# Designing a minibinder against a bacterial AbiEii/AbiGii toxin family protein

The target was a bacterial nucleotidyl transferase of the AbiEii/AbiGii toxin family, possibly a single domain of the full protein.

Target sequence: MQGLTKDTAKIFRAISLLSCLKGYILIGGSALSLQINKRKSEDLDFCVWTKKLKKEKPAVDWPAIEKELETAGSIESRDIPGFDQVNFVVGGVRITFVAKVENLSPVKTPVSILNNIYAAEICAIGAMKIELILRRSEFRDYYDIYSILKEGVALNDLVSGAVKYSNHRLKTRDALAFLSNGSNFRPDKGFSLLEPAYDIDHKGIEEYIKTLIKKEYI

The site was a largely helical surface in its C-terminal half, mixing hydrophobic and charged side chains. The 68-residue binder met it with two helices joined by an acidic loop.

Starting binder: MLTLEELRKLMPKIIKKMRKRYLRNDDDDDYFGDDDDDDDFDDDDDDLSAVLKLILMIDRAEKKQKKK

Here is the predicted structure of the unmutated complex.
């Protein structure tokens, strides 16, 4: 499976057949790499957006998920940080299920990947990653944003999506200031193991983003 | 007129404050601060213009320095 590391590719088809995935959307690096393959990705992150109308808290039915995951591989660990999230390790692969409230979902038209696995479209992934880089300074997220922009998605569309996804807590000025400062996103030593298609560092990505800022905001 | 050194000091300070505020608000509901002086005009447009100018000024100055 292009875009996935070896361990993840080994279990991906078995995971894709699980009925517990219905309603969940694959997000994050693996959702991106399966669509544009600009680096390998390891983790499987699944998200469900639940309707607010029922007044119930979003929650993950981890016992039902665990039962089905056992058919796809050996569960090496399970961690339940809250009612709305469960983290598993299956066959050396981190697999996360998270529930969120529907009104802020950036996903409009999920992309069919395999069997029961649907992924967020790449502009939705980009919007979520712009919000994510405010929480953690990881080069792979900066590289992923660059990869999405290189596919021709407009920077202003990604930033507007991130602003909306953050419920307007993120401001456009702040996103642009942060994205234009590549020194926060220095590559780490492990990134080369993800077989990146672009040979670019944080300074090159910064220069590309500044070019887009000049084009789209000035 | 700000120098390149002064411009280089401003952007990281802005970014650090912005990130700190964002992370605090994500977790903290004790927040009705003092409001306030943004009741008249959407200050996002003015602040965005200032940040854009700062980004461009730093970029232009850095490219000049590299060509020397």
């Amino acid at each position: 499976m292009q875009g996935l590391t070896k361990d993840t590719a080994k279990i991906f088809r078995a995971i894709s057949l699980l009925s517990c995935l219905k309603g969940y959307i694959l997000i994050g690096g693996s959702a991106l790499s399966l669509q544009i393959n600009k680096r390998k990705s390891e983790d499987l992150d699944f998200c469900v957006w639940t309707k607010k109308l029922k007044k119930e808290k979003p929650a993950v039915d981890w016992p039902a998920i665990e039962k089905e995951l056992e058919t796809a591989g050996s569960i090496e660990s399970r961690d339940i940080p809250g009612f709305d999230q469960v983290n598993f390790v299956v066959g050396g692969v981190r697999i996360t299920f998270v529930a969120k409230v529907e009104n802020l979902s950036p996903v409009k038209t999920p992309v069919s990947i395999l069997n029961n696995i649907y992924a967020a479209e790449i502009c939705a992934i980009g919007a979520m990653k712009i919000e994510l880089i405010l929480r953690r300074s990881e080069f792979r997220d900066y590289y992923d944003i660059y990869s999405i922009l290189k596919e021709g998605v407009a920077l202003n569309d990604l930033v507007s999506g991130a602003v909306k996804y953050s419920n307007h807590r993120l401001k456009t000025r702040d996103a642009l200031a942060f994205l234009s400062n590549g020194s926060n996103f220095r590559p780490d030593k492990g990134f080369s193991l993800l077989e990146p298609a672009y040979d670019i560092d944080h300074k090159g990505i910064e220069e590309y983003i500044k070019t887009l800022i000049k084009k789209e905001y000035i | 007129m700000l120098t390149l050194e002064e411009l280089r000091k401003l952007m990281p300070k802005i970014i650090k404050k912005m990130r700190k505020r964002y992370l605090r608000n994500d977790d903290d509901d004790d927040y009705f601060g003092d409001d306030d002086d943004d009741d008249d005009f959407d200050d996002d447009d003015d602040d965005l213009s200032a940040v854009l100018k700062l980004i461009l000024m730093i970029d232009r100055a850095e490219k000049k320095q590299k060509k020397k």

All structures and outcomes here were computer predictions, with no binding measured. Each candidate was built on and compared with the reference, the best design up to that point. Residues numbered above 100 belong to the target, and the rest to the binder unless stated otherwise.

## Candidate 1

Y22P/D26Q/E62P came out far behind in the prediction, with no reliable pose. Tyr22 had hydrogen-bonded to the target's Glu131 and lain against Leu134, Arg169 and Leu170. Asp26 had formed salt bridges with Arg135 and Arg169, and Glu62 with Lys210. Besides removing these partners, the mutations put a proline in each helix, which probably disrupted the backbone.

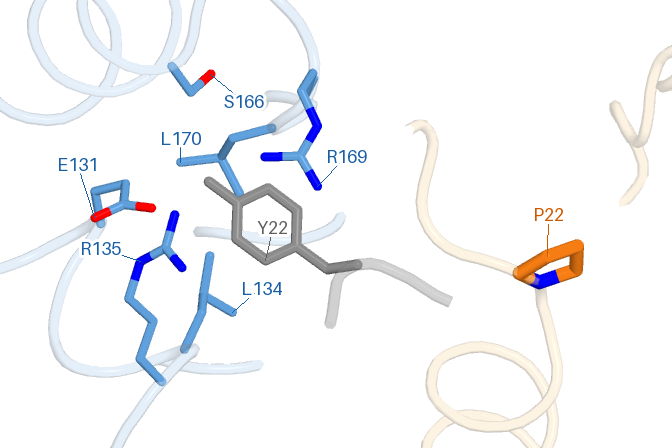
Y22P overlaid on the earlier pose near target Glu131, Leu134 and Arg169, with the old side chain gray, the new one orange and target residues blue. In every panel, a dashed line is a polar contact in that particular model; only those that persist from model to model count as bonds in the text.

## Candidate 2

L52Y/L56S was computed to be strongly unfavorable and left the placement uncertain. In the second helix, Leu52 had rested on the target's Tyr217, and Leu56 on Lys214 and Ile218. A bulkier tyrosine may have crowded this patch, or a small polar serine may have left it uncovered.

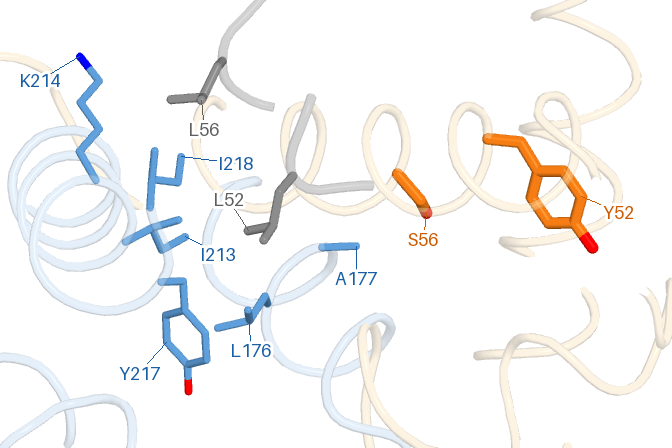
L52Y/L56S overlaid on the earlier pose beside target Lys214, Tyr217 and Ile218.

## Candidate 3

R19E/D26N/E62D fell far behind in the prediction, without a dependable pose. Arg19, in the first helix, had hydrogen-bonded to the target's Leu134 backbone and Ser137 while lying against Phe178. Glutamate is shorter and cannot donate those bonds, making it a plausible culprit, although Asp26 also lost its charge and Glu62 was shortened.

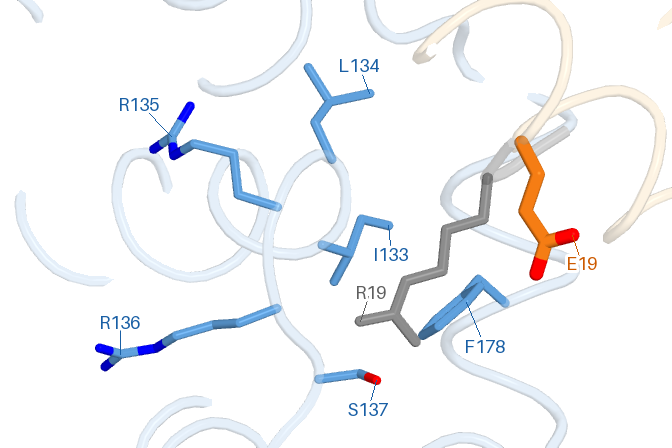
R19E with target Leu134, Ser137 and Phe178.

## Candidate 4

M18Y/R19Y/K63R was also computed to be highly unfavorable, and no convincing pose emerged. Met18 had touched the target's Asp174 and Phe178, and Lys63 had paired with Glu207. Arginine preserved the charge at 63, so the likelier trouble was fitting adjacent tyrosines into the interface while losing Arg19's hydrogen bonds.

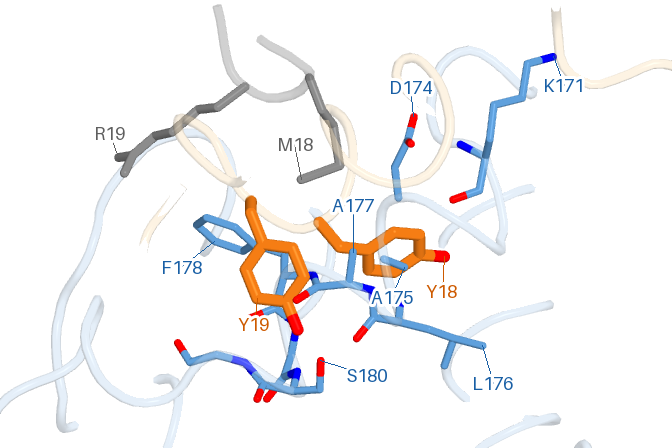
M18Y/R19Y overlaid on the earlier pose near target Asp174, Ala177 and Phe178.

## Candidate 5

Y22E/L56E came out plainly behind in the prediction, again without a trustworthy pose. Both mutations put a carboxylate where a ring or aliphatic side chain had covered nonpolar target surface, around Leu134 and Ile218 respectively. Glu22 may also have been repelled by Glu131, the tyrosine's former hydrogen-bond partner.

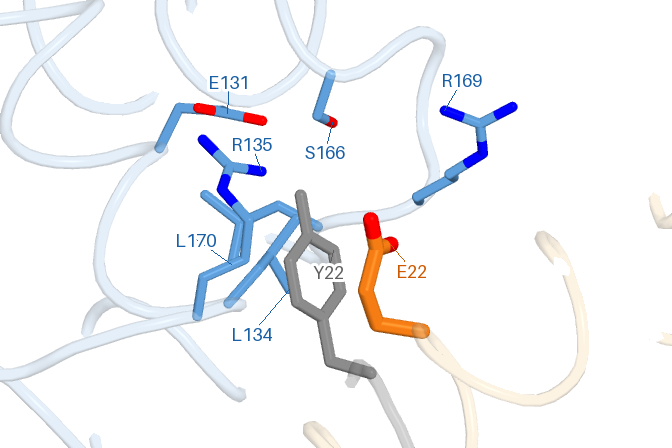
Y22E among target Glu131, Leu134, Arg169 and Leu170.

## Candidate 6

P12Q/D26T came out far ahead in the prediction and became the reference. Pro12 had made no consistent target contact, whereas Gln12 hydrogen-bonded to the target's Asn184. Removing proline may also have steadied the first helix. Thr26 only grazed Arg169, giving up the aspartate's salt bridges, so those were evidently dispensable here. Neither mutation was tested alone.

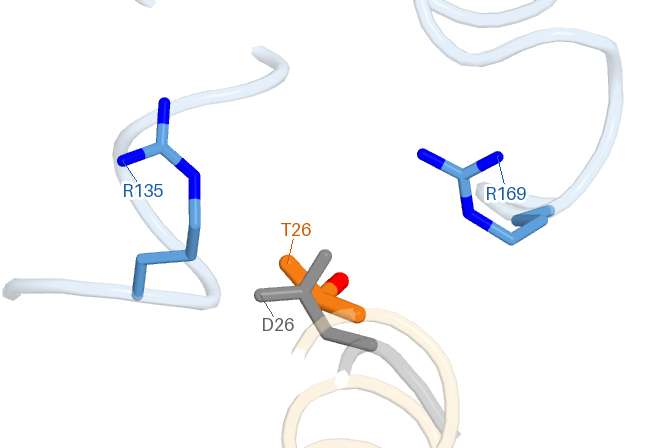
D26T beside target Arg135 and Arg169.

## Candidate 7

D34I/L56V left the prediction about level. Loop position 34 had no lasting target contact either way. Val56 only brushed the target's Ile218 and no longer leaned on Lys214, which the binder's Asp59 now packed against. A smaller hydrophobic residue thus seemed tolerable at 56, but the reference stayed.

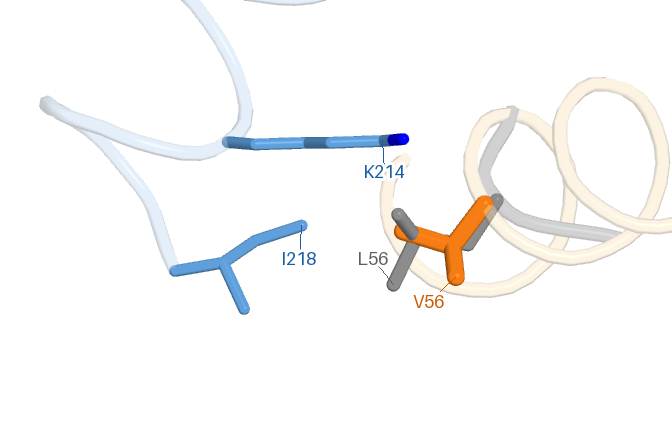
L56V near target Lys214 and Ile218.

## Candidate 8

Y31Q/G33W/V51I was computed to be roughly neutral and was not kept. Neither loop position engaged the target, before or after. In the second helix, Ile51 sat against the target's Arg173 and Ala177 just as valine had, suggesting room for an extra methyl group but little reward for it.

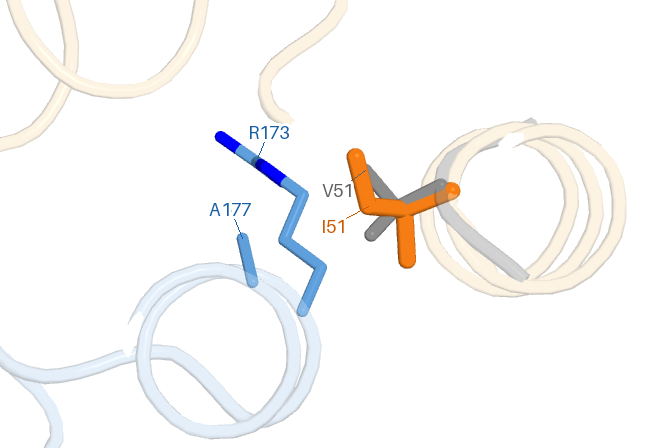
V51I against target Arg173 and Ala177.

## Candidate 9

Q12N/M18F/D44E made no real difference to the prediction and was set aside. The shorter Asn12 hydrogen-bonded to the target's Asn181 instead of Asn184. Phe18 took over methionine's packing on Arg173, Asp174 and Ala177, and position 44 still only skimmed Arg173. Elsewhere, Arg21 gained a hydrogen bond to the Arg169 backbone while Lys63 lost its salt bridge with Glu207, so gains and losses may have cancelled.

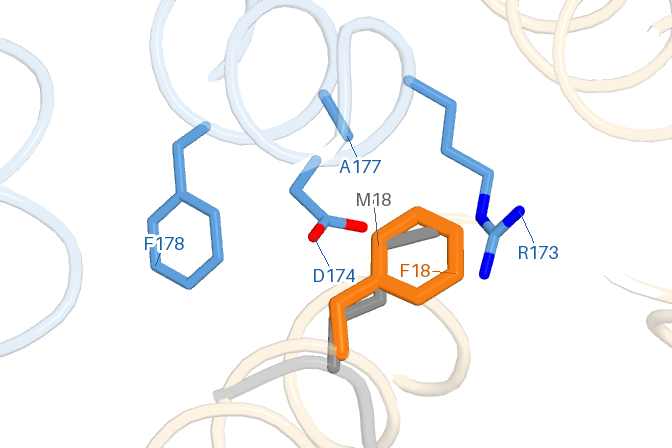
M18F with target Arg173, Asp174, Ala177 and Phe178.

## Candidate 10

With D40P/D42E the prediction hardly moved, and the reference stood. Near the start of the second helix, Asp40 and Asp42 had only glanced the target's His168 and Lys171, respectively. Their replacements lost these marginal contacts, which apparently had contributed little.

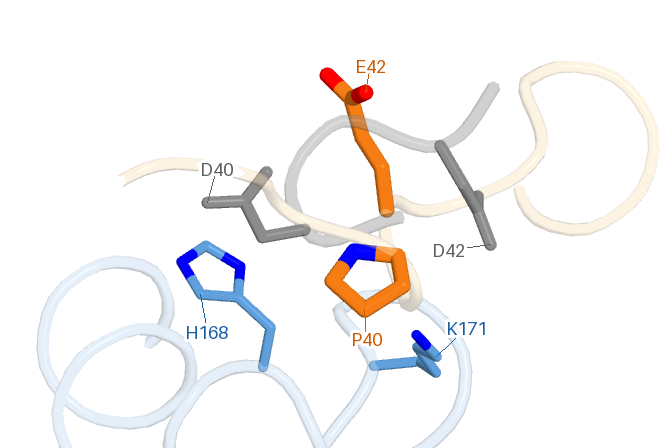
D40P/D42E near target His168 and Lys171.

## Candidate 11

M18F/D47L/S49R was computed to be clearly favorable and became the new reference. Phe18 kept methionine's contacts, and Arg21 again reached the target's Arg169 backbone. Leu47 gave up aspartate's salt bridge with Arg173 but still packed against it, while position 49 stayed clear of the target.

Leucine suits both a helix and the aliphatic stem of arginine, which may have helped. M18F had also appeared in the neutral candidate 9, however, and no single mutation could be credited.

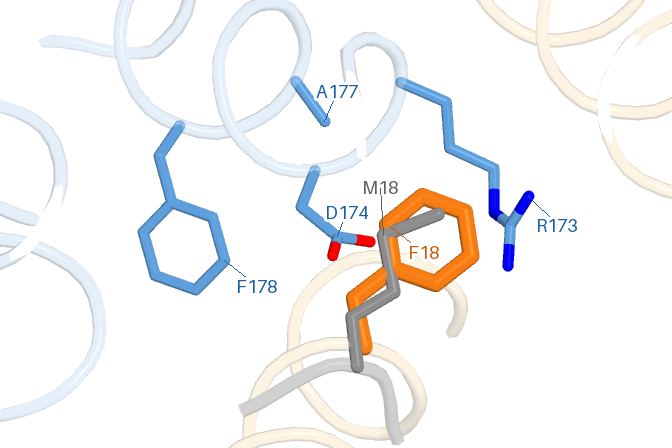
M18F beside target Arg173, Asp174 and Ala177.

## Candidate 12

R8Q/D27E/G33A finished about even in the prediction and was dropped. Gln8 removed a positive charge from near the target's Lys203 but made no contact of its own, so that repulsion was probably weak. Positions 27 and 33 remained out of contact.

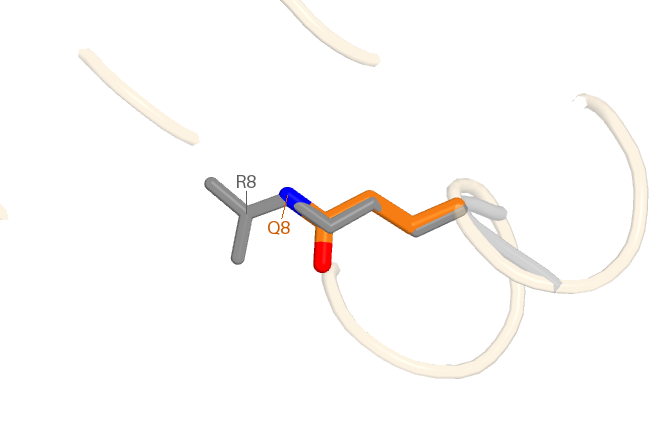
R8Q, with no target residue close enough to be drawn.

## Candidate 13

N25E/D27E/F32P brought no appreciable computed change and was not adopted. Late in the first helix, Glu25 merely brushed the target's Arg169, as asparagine had, with no salt bridge despite its new charge. Neither position 27 nor loop position 32 held a steady contact.

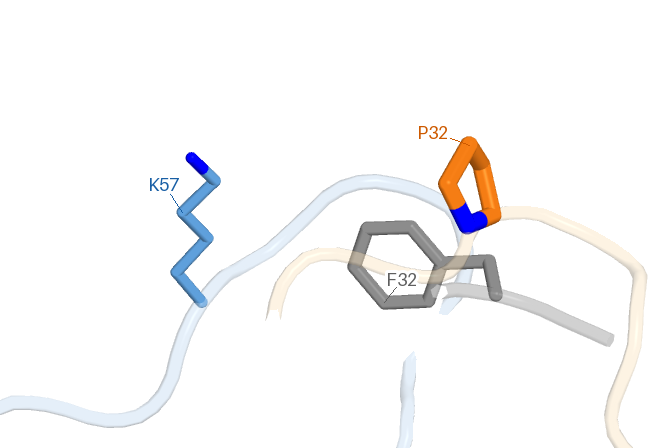
F32P with the target's Lys57.

## Candidate 14

N25E/Y31L/D35A was computed to be neither favorable nor unfavorable, leaving the reference in place. Glu25 again stayed at the fringe of the target's Arg169, and Leu31 lost tyrosine's faint contact with it. Position 35 had none to lose. This part of the loop appeared to supply little recognition.

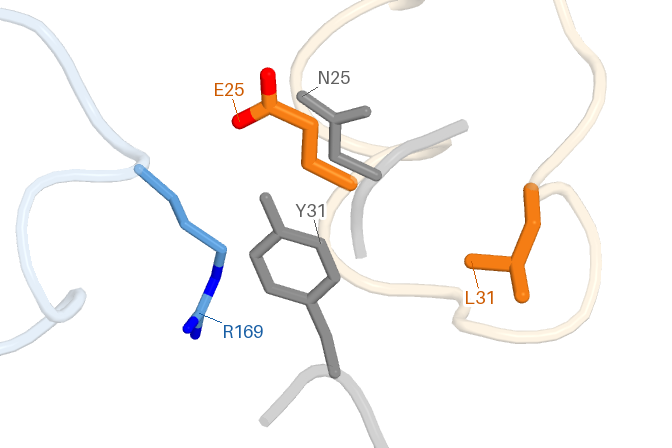
N25E/Y31L near target Arg169, with the old binder overlaid on the new pose.

## Candidate 15

K16R/D27E roughly tied with the reference in the prediction and was not carried forward. Both mutations conserved charge at first-helix positions that lacked stable target contacts before and after, so the interface was presumably little affected.

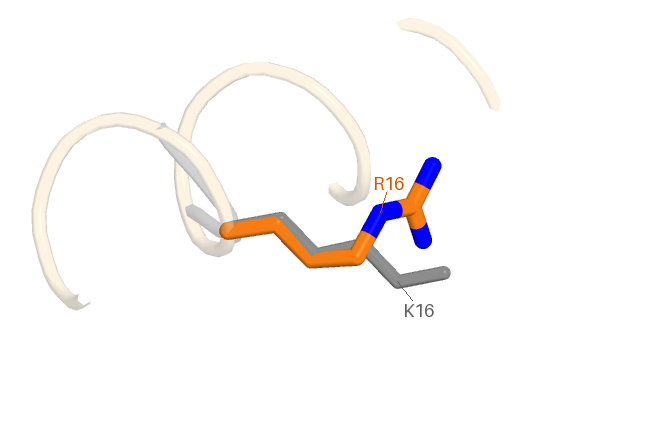
K16R, with no target residue near enough to be shown.

## Candidate 16

F18N/R19W/R21Y came out far behind in the prediction, and the pose shifted. Asn18 hydrogen-bonded to the target's Asp174 but lost the packing on Arg173 and Ala177. Trp19 lay against Ile133, Leu134, Leu170, Asp174 and Phe178, without arginine's hydrogen bonds. Tyr21 lost both the Asp174 salt bridge and the bond to the Arg169 backbone.

The binder's Gln12, Ile15 and Tyr22 also lost their links to Asn184, Asn181 and Glu131, respectively. Broader hydrophobic contact at 19 apparently could not replace the polar network that positioned this helix.

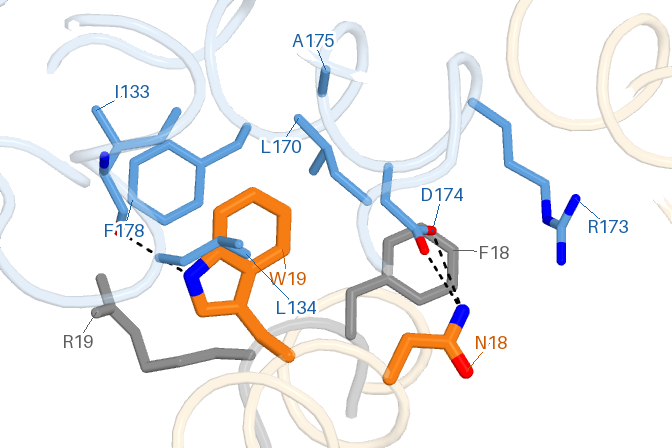
F18N/R19W among target Ile133, Leu134, Asp174 and Phe178.

## Candidate 17

I15Q/L56M/E62R was computed to be heavily unfavorable and yielded no credible pose. Ile15 had nestled against the target's Ala177, Phe178 and Asn181, a largely nonpolar spot that probably suited glutamine poorly. Arg62 removed a negative charge near Glu206 and Glu207, but put a positive one by its former salt-bridge partner, Lys210. Met56 stayed hydrophobic, and its share of the loss was unclear.

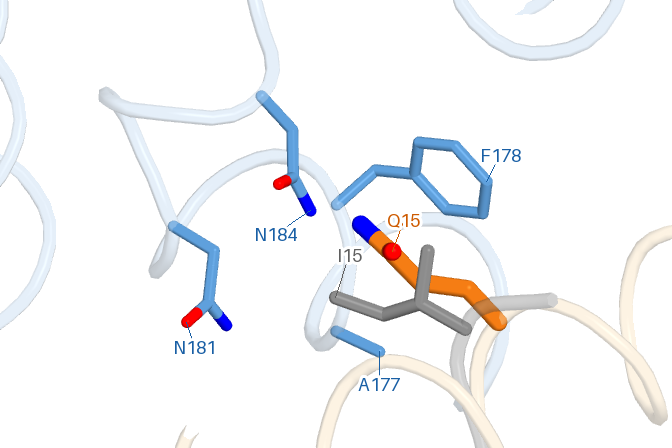
I15Q overlaid on the earlier pose near target Ala177, Phe178 and Asn181.

## What the predictions favored

The best design was candidate 11, carrying P12Q/M18F/D26T/D47L/S49R. It came out far ahead of the start in the prediction, with a confidently modelled interface.

Final binder: MLTLEELRKLMQKIIKKFRKRYLRNTDDDDYFGDDDDDDDFDDDDDLLRAVLKLILMIDRAEKKQKKK

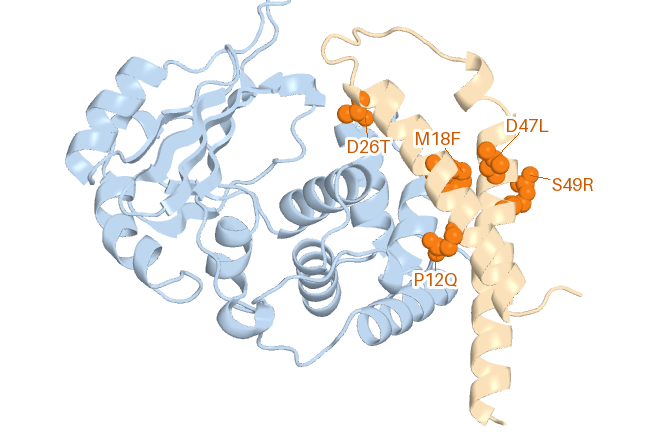
The final complex, with the target pale blue, the binder pale orange and side chains that differ from the start as orange spheres.

On the binder's first helix, the predictions favored hydrophobic Ile15 and Phe or Met at 18 around the target's Ala177, flanked by hydrogen-bonding residues. These were Gln or Asn at 12 toward Asn184 or Asn181, Arg19 toward the Leu134 backbone and Ser137, Arg21 toward Asp174, and Tyr22 toward Glu131.

On the second helix, they favored an aliphatic face: Leu47, Leu48 and Val or Ile at 51 around the target's Arg173, Ile55 on Leu176, and Leu52 and Leu56 by Tyr217 and Ile218. Asp59 and Glu62 supplied negative charge opposite Lys214 and Lys210. The salt bridges from 26 and 47 were expendable, and loop changes mattered little.

Since mutations always came in groups, the warnings were inferences: avoid replacing Arg19 or Tyr22, putting proline in the contact helices, or making positions 15 and 56 polar.